Designing a nanobody against LSm3

LSm3 is a eukaryotic Sm-like protein, a subunit of the ring that associates with U6 snRNA. The site studied here lies mostly on its strands, where nonpolar V48, M75 and F77 sit alongside H39, A40, Y41 and the acidic D42 and E74, the last in a loop. That is the surface the starting nanobody meets.

Target sequence: MTDVDTSGGSEPLDLIGLSLNENVFVKLRGGRELYGLLHAYDIHCSMVLGNVEETVFEYVEGSPKLEARKKKSEMLFVRGDSVILVTSNPPKRP

Starting nanobody: QVQLVESGGGLVQAGGSLRLSCAASGSIENAYFLGWYRQAPGKQRELVAAILKGGTLNYADSVKGRFTLSRDNAKNTVYLQMNSLKPEDTAVYYCNVLLEKPYWGQGTQVTVSS

Co-folded model of the target and the binder:
């Protein structure tokens, strides 16, 4: 099989397949962002990422702006129905 | 807390076969990810084969058509059948299961001589 059918979005499965064993940036519903090594995926865009850095944006008490918090995980399973965007060109960190 | 024990590694001639087993001390039925990694000396660890929750199989391109991953939930065991082995398959093979956190075995050596 040379292609995998996608069931939604703008070609997320094509980008996912090309990024196997490479680092990917994943944006999830609810503002969570992940950066990690793509170990595996399926046709529903579910993924297993390794060496993951998660960024969560949240309001801090008394602050009018969102603050970024980082969390690291050795491995995470990501449900495909939570995925908004996957890119093999992760954004540069400030 | 789950412990994983690999077995079935060894020395084999090119073109031969081996079957690796990974016995878990607890249930693997609800794992998000079950699979095998390998690491050759001086190289980074790489995924060889995996089953995701839902049953989807992923294989590294270098082993497609030669390796078959399977599981026996009743025995809490994951298997890797390795056929048509090549010298470049020589590595330590590690079992991995993702439950509430990732669990790793200690590894089993596979050596393929030409």
């Amino acid at each position: 099989m040379t292609d995998v059918d996608t069931s939604g979005g703008s070609e997320p499965l094509d980008l996912i397949g090309l990024s196997l064993n490479e680092n990917v940036f994943v944006k999830l519903r609810g503002g969570r962002e992940l950066y990690g090594l793509l170990h595996a995926y399926d046709i529903h865009c579910s993924m297993v990422l390794g060496n993951v850095e998660e960024t969560v944006f949240e309001y801090v008490e008394g602050s009018p702006k969102l603050e970024a918090r980082k969390k690291k995980s050795e491995m995470l399973f990501v449900r495909g129905d939570s995925v908004i965007l996957v890119t093999s060109n992760p954004p540069k960190r400030p | 807390q789950v412990q994983l024990v690999e077995s079935g590694g060894g020395l084999v001639q090119a073109g031969g076969s081996l079957r690796l087993s990974c016995a878990a001390s607890g249930s693997i039925e609800n794992a998000y990810f079950l699979g095998w990694y390998r690491q050759a000396p001086g190289k980074q660890r790489e995924l060889v084969a995996a089953i995701l929750k839902g049953g989807t199989l992923n294989y590294a391109d270098s082993v497609k058509g030669r390796f078959t991953l399977s599981r026996d939930n009743a025995k809490n065991t994951v298997y890797l059948q390795m056929n048509s082995l090549k010298p470049e398959d020589t590595a330590v093979y590690y079992c991995n299961v993702l439950l509430e956190k990732p669990y790793w075995g200690q590894g089993t050596q596979v050596t393929v001589s030409s």

Every structure and binding outcome below is computed, and none is measured. Residues are numbered sequentially along each chain, without an antibody numbering scheme. All replacements are in the nanobody. Each mutant is made from and compared with the baseline, the leading design at that point, which changes only where stated.

1. What does P102->I do in CDR3, where the proline touches target E74 and M75? Prediction: Affinity decreases. I102 touches only M75, while binder N96 and L98 lose M75 and binder L52 loses target V48. Removing the rigid proline may unsettle neighboring contacts in this version of the loop.

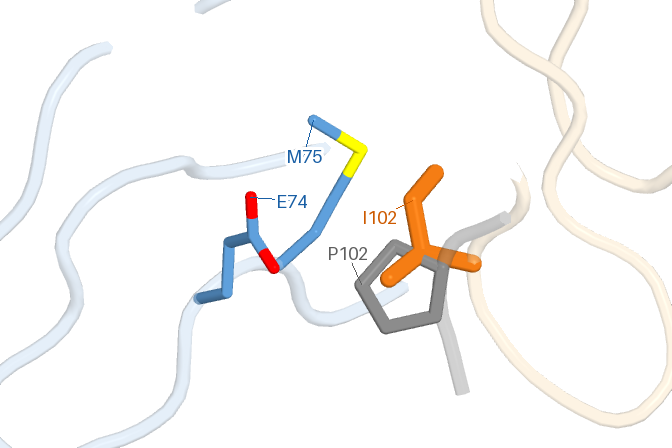
P102->I beside target E74 and M75, with the old side chain gray, the new one orange and target residues blue. The close-ups each come from a single predicted structure, whose polar contacts are dashed; only those that persist from model to model count as bonds in the text.

2. CDR2 residue T56 rests against target D42. How does T56->S fare? Prediction: Affinity stays about the same. Serine keeps that contact, though binder L98 loses target M75. The threonine methyl group seems to contribute little.

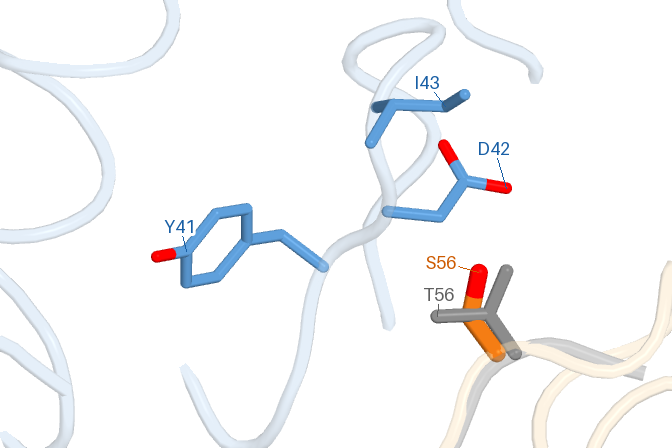
T56->S with target Y41, D42 and I43.

3. Y32 in CDR1 contacts target F77. What follows from Y32->W? Prediction: There is little change in affinity. Tryptophan also meets F77, and its larger ring finds no additional partner.

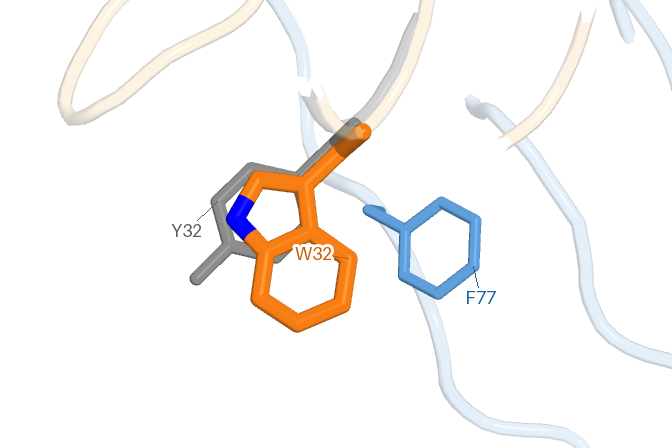
Y32->W with target F77.

4. What happens with L52->K, at a CDR2 leucine lying against target A40, Y41 and V48? Prediction: Affinity decreases sharply. The mutant cannot be placed reliably on the target, so its contacts are unknown. Burying a charge against this largely nonpolar patch is probably costly.

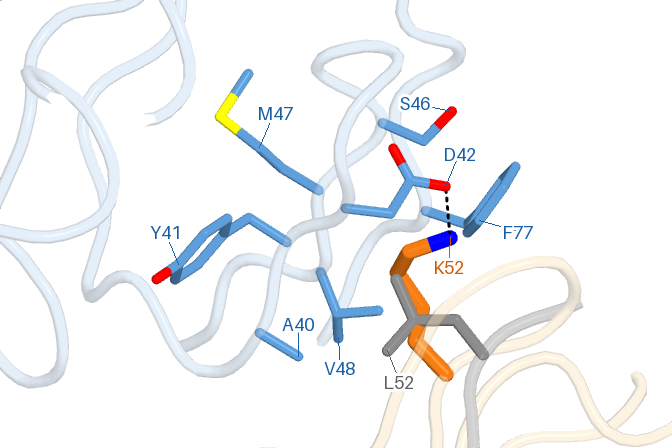
L52->K among target A40, Y41, D42, S46, M47, V48 and F77.

5. What if Y32->S puts a small polar side chain where the tyrosine meets target F77? Prediction: Affinity holds roughly steady. Serine still touches F77, which suggests that this baseline does not need an aromatic ring there.

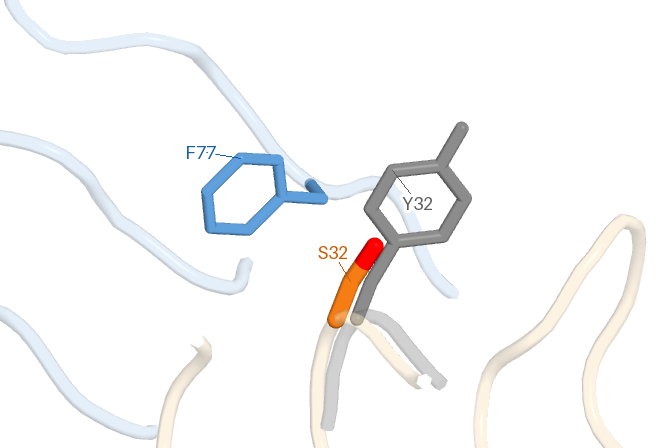
Y32->S with target F77.

6. F33 in CDR1 touches target V48 and M75, and T56 touches target D42. What do F33->L and T56->S do together? Prediction: Affinity increases, and the pair enters the baseline. L33 keeps only V48 and S56 keeps D42, while binder L98 gains target V48 and binder W104 gains target M75. Since T56->S alone was neutral, F33->L is the likelier cause, perhaps because it leaves neighbors room to settle.

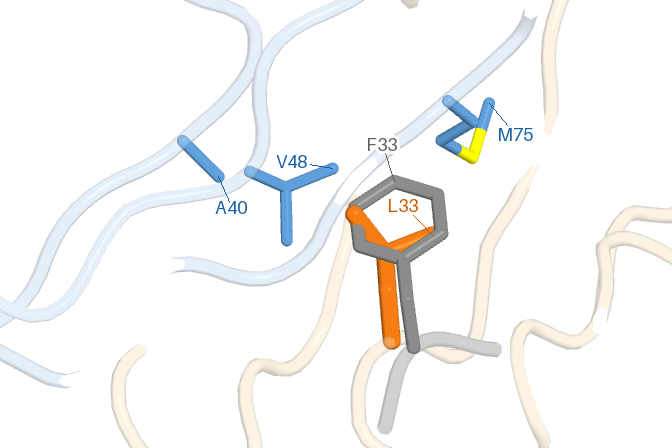
F33->L with target A40, V48 and M75.

7. P102 still touches target E74 and M75. How does P102->I fare in this baseline? Prediction: The result is a decrease in affinity. Isoleucine keeps both contacts and binder Y37 gains a hydrogen bond to target H39, but binder N96 loses target M75. That loss, shared with mutant 1, may signal a less snug CDR3.

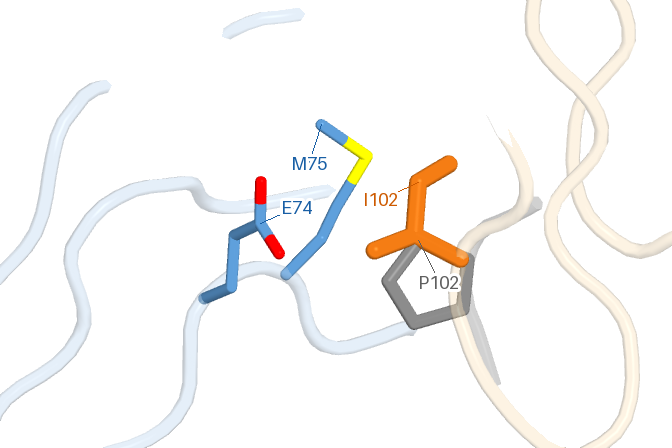
P102->I with target E74 and M75.

8. L98 in CDR3 lies against target V48 and M75. What comes of L98->Y? Prediction: Affinity increases, and Y98 is carried forward. Tyrosine covers V48, M75, L76 and F77 and hydrogen bonds to the backbone of M75 and F77. Binder Y37 also gains a hydrogen bond to target H39, the backbone of binder L47 gains one to target N21, and binder L52 reaches target S46. Position 98 appears to benefit from both covering the nonpolar strand and engaging its backbone.

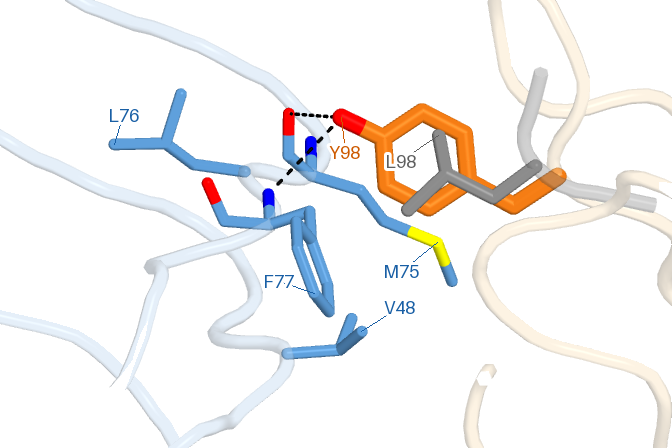
L98->Y with target V48, M75, L76 and F77.

9. What is the effect of L33->T, where leucine contacts target V48? Prediction: Affinity is essentially unchanged. Threonine touches V48 and F77, and binder R45 forms a salt bridge with target E74. However, the hydrogen bonds from binder Y37 and L47 disappear, as does the contact of binder L52 with target A40. Gains and losses may cancel.

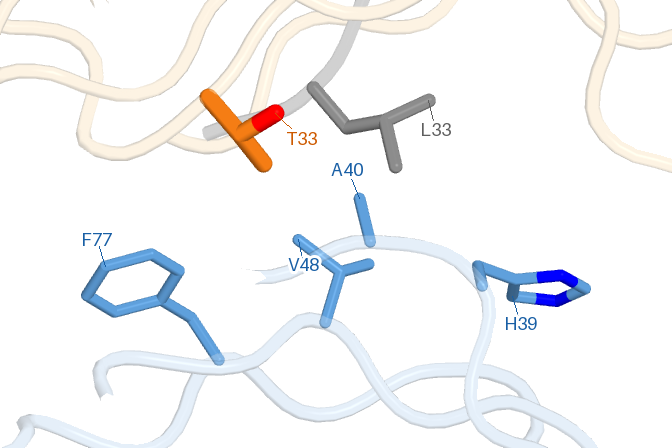
L33->T with target H39, A40, V48 and F77.

10. Y32 touches target F77, while N58 in CDR2 touches target L20 and A40 and hydrogen bonds to the Y41 backbone. What do Y32->V and N58->P do? Prediction: There is a large decrease in affinity, and no dependable model of the complex emerges. Proline cannot donate a hydrogen bond and may distort the binder's backbone, but neither replacement is tested alone.

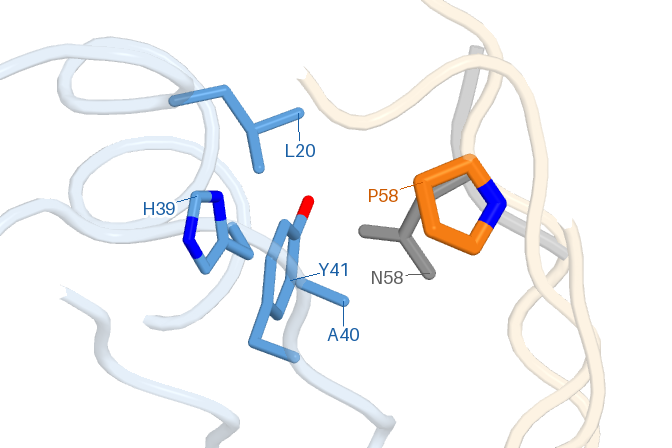
N58->P with target L20, H39, A40 and Y41.

11. With Y98 in place, P102 again contacts target E74 and M75. What does P102->I do now? Prediction: Affinity increases, and I102 joins the baseline. Isoleucine keeps both contacts and binder N96 stays on M75, although Y98 loses its hydrogen bond to the M75 backbone. Only Y98 distinguishes this mutant from mutant 7, so the tyrosine may steady CDR3 enough to make use of isoleucine. A replacement's value can depend on its neighbors.

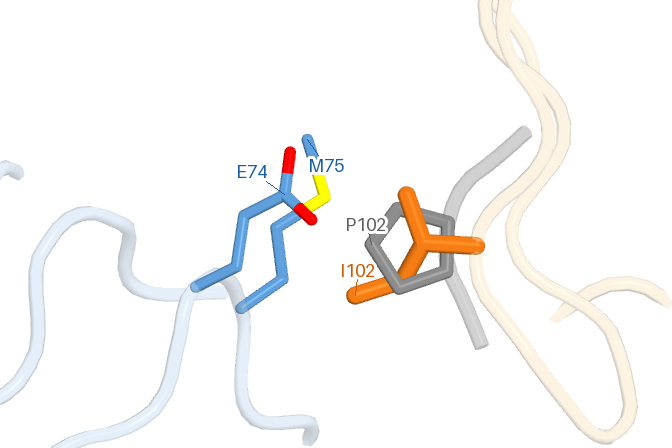
P102->I beside target E74 and M75.

12. S56 touches target D42 and hydrogen bonds to the Y41 backbone, and I102 touches target E74 and M75. How do S56->N and I102->T fare together? Prediction: Affinity decreases steeply. Both new residues keep those contacts, and binder N58 gains contact with Y41. Yet binder Y37 and N96 lose target M75, and binder K53 loses target F77. Looser packing around M75 is a plausible cause, though the two replacements cannot be separated.

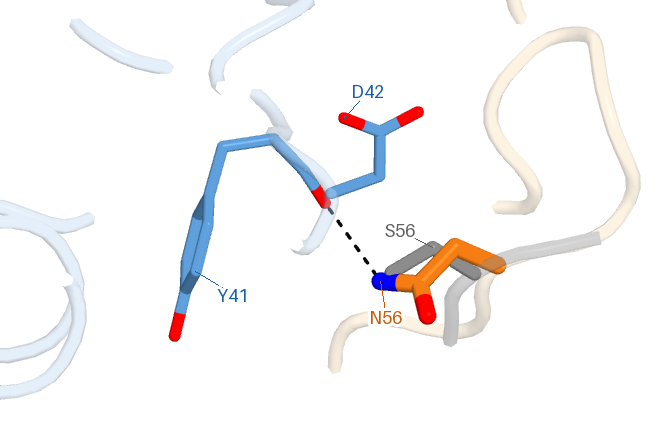
S56->N with target Y41 and D42.

13. What about I102->N alone, at the isoleucine against target E74 and M75? Prediction: A large decrease in affinity follows. Asparagine hydrogen bonds to E74 and still touches M75, but binder L47 loses its bond to target N21, and binder L52 and K53 lose target M47 and F77, respectively. The new hydrogen bond apparently cannot make up for nonpolar packing beside the methionine.

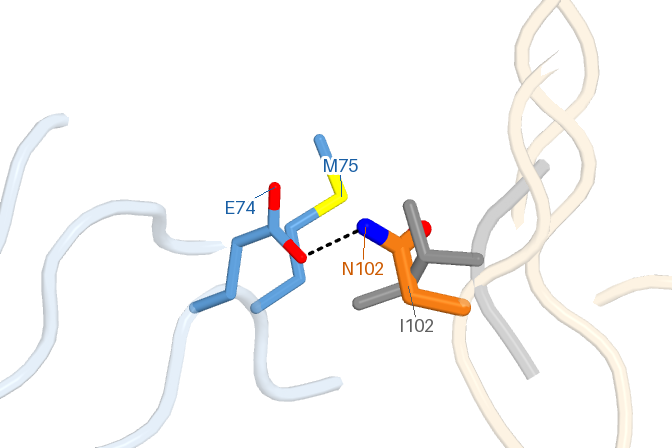
I102->N with target E74 and M75.

14. L33 contacts target V48. What happens when L33->F restores the starting residue? Prediction: Affinity decreases greatly, and the mutant's position on the target is uncertain. Phenylalanine may crowd Y98, which also lies on V48. This agrees with leucine and threonine being the better fits at position 33.

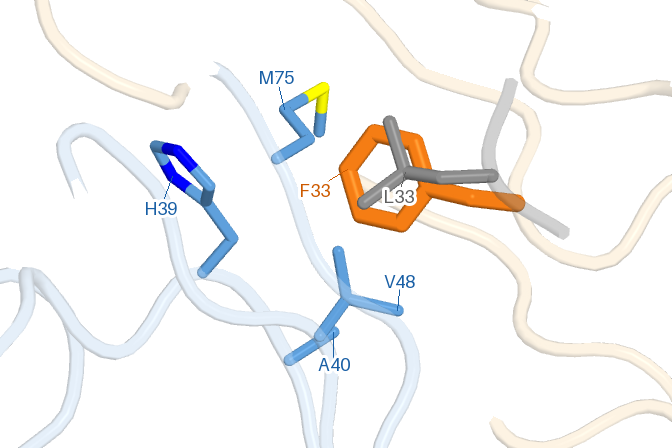
L33->F with target H39, A40, V48 and M75.

15. L52 now touches target A40, Y41, D42, S46, M47, V48 and F77. What does L52->M do? Prediction: Affinity decreases. Methionine loses D42 and V48, binder L47 loses its bond to target N21, and binder K53 loses target F77. Taken with the lysine mutant, this suggests that leucine's branched shape matters as well as its nonpolar character.

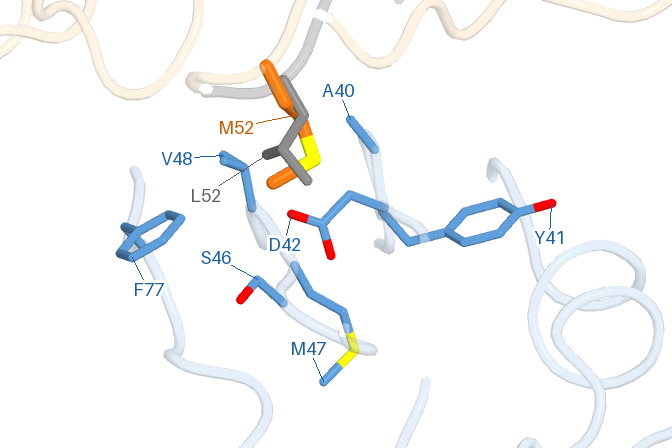
L52->M among target A40, Y41, D42, S46, M47, V48 and F77.

16. How does I102->F fare where isoleucine meets target E74 and M75? Prediction: Affinity decreases by a wide margin. The nanobody shifts, and phenylalanine lies on M75, L76 and F77. Binder L47 and S56 lose their hydrogen bonds to target N21 and Y41, and binder K53 loses F77. The ring is probably too bulky for the earlier arrangement.

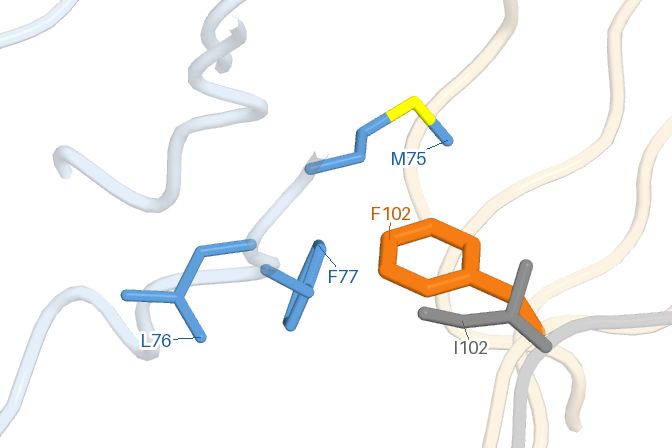
I102->F with target M75, L76 and F77, the baseline nanobody overlaid on the mutant's pose.

17. Y98 covers target V48, M75, L76 and F77 and hydrogen bonds to the F77 backbone. What follows from Y98->D? Prediction: The decrease in affinity is large, and the model gives no trustworthy placement. Aspartate likely leaves the strand uncovered while bringing a charge to a nonpolar surface.

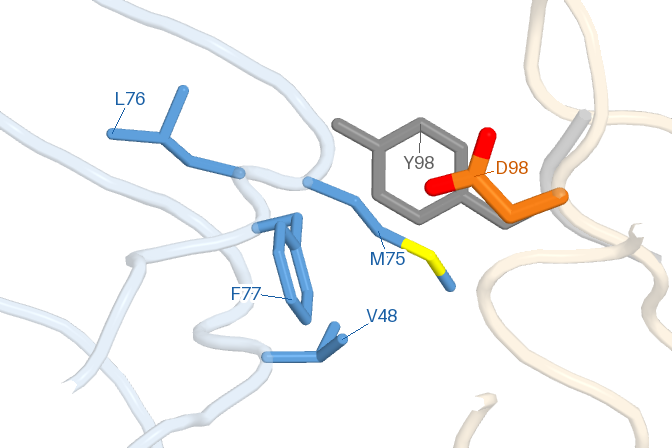
Y98->D overlaid on the baseline's pose, with target V48, M75, L76 and F77.

18. Y32 still contacts target F77. What is the effect of Y32->L? Prediction: Affinity decreases sharply. Leucine keeps F77, but binder L47 loses its bond to target N21 and binder L52 loses target S46 and M47. The local contacts do not explain so large an effect. Tryptophan and serine were tolerated in the starting design, so the position may have become more sensitive.

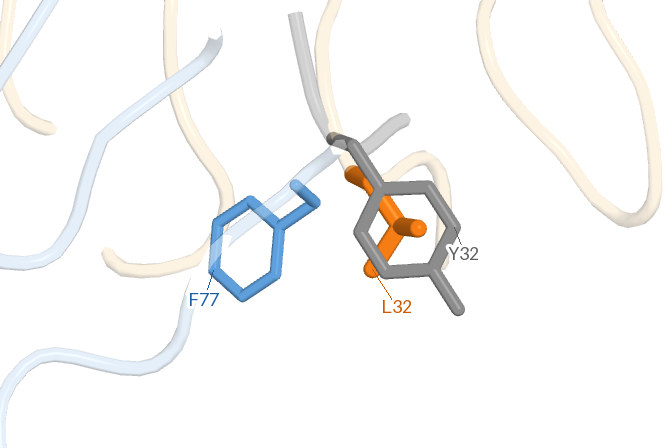
Y32->L with target F77.

19. N58 touches target L20 and A40, Y98 touches target V48, M75, L76 and F77, and they hydrogen bond to the backbone of Y41 and F77, respectively. What do N58->I and Y98->F do together? Prediction: Affinity decreases heavily, with no reliable bound arrangement. Both replacements remove polar side-chain groups that may anchor the nanobody to the target's backbone, but either or both could be responsible.

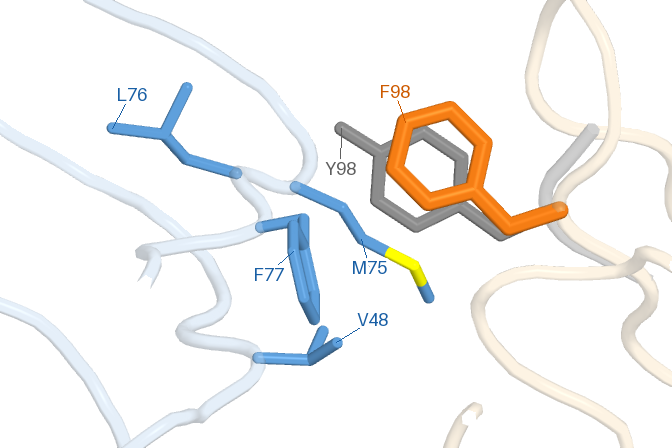
Y98->F overlaid on the baseline's pose, with target V48, M75, L76 and F77.

The best design overall is mutant 11, which carries F33->L, T56->S, L98->Y and P102->I. Its predicted affinity shows a large increase over the start, and its interface is modelled with confidence.

Final nanobody: QVQLVESGGGLVQAGGSLRLSCAASGSIENAYLLGWYRQAPGKQRELVAAILKGGSLNYADSVKGRFTLSRDNAKNTVYLQMNSLKPEDTAVYYCNVYLEKIYWGQGTQVTVSS

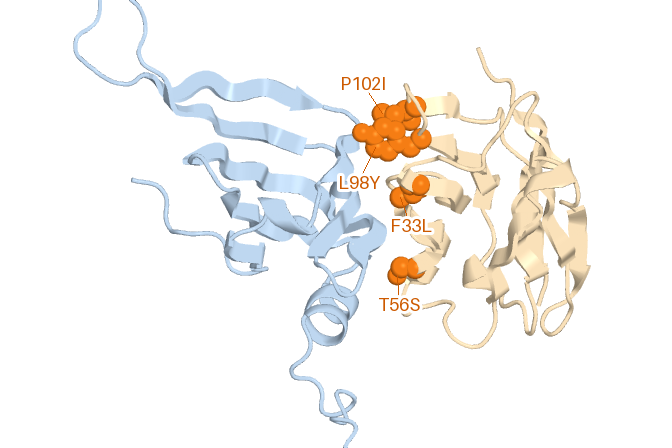
The final complex, with the target pale blue, the nanobody pale orange and the side chains that differ from the start as orange spheres.

For this target, the predictions favor close nonpolar packing around V48, M75 and F77, supported by hydrogen bonds to exposed backbone. Binder positions 52 and 98 make the broadest contacts. Leucine suits position 52, against target A40, Y41 and S46 to V48, and tyrosine suits position 98, along target M75 to F77. Position 33 favors a modest side chain such as leucine or threonine. Position 102 favors isoleucine beside target M75, but only once Y98 is present.

Around this core, the predictions favor keeping binder N58 and S56, which bond to the backbone of target Y41, although N58 is never changed alone and S56 is neutral when first tried. Binder Y32 is safest left in place. Framework residues Y37, L47 and W104, never replaced, add modelled hydrogen bonds to target H39, N21 and E74, respectively. The predictions argue against lysine or methionine at 52, aspartate at 98, phenylalanine at 33 or 102, asparagine at 102 and leucine at 32.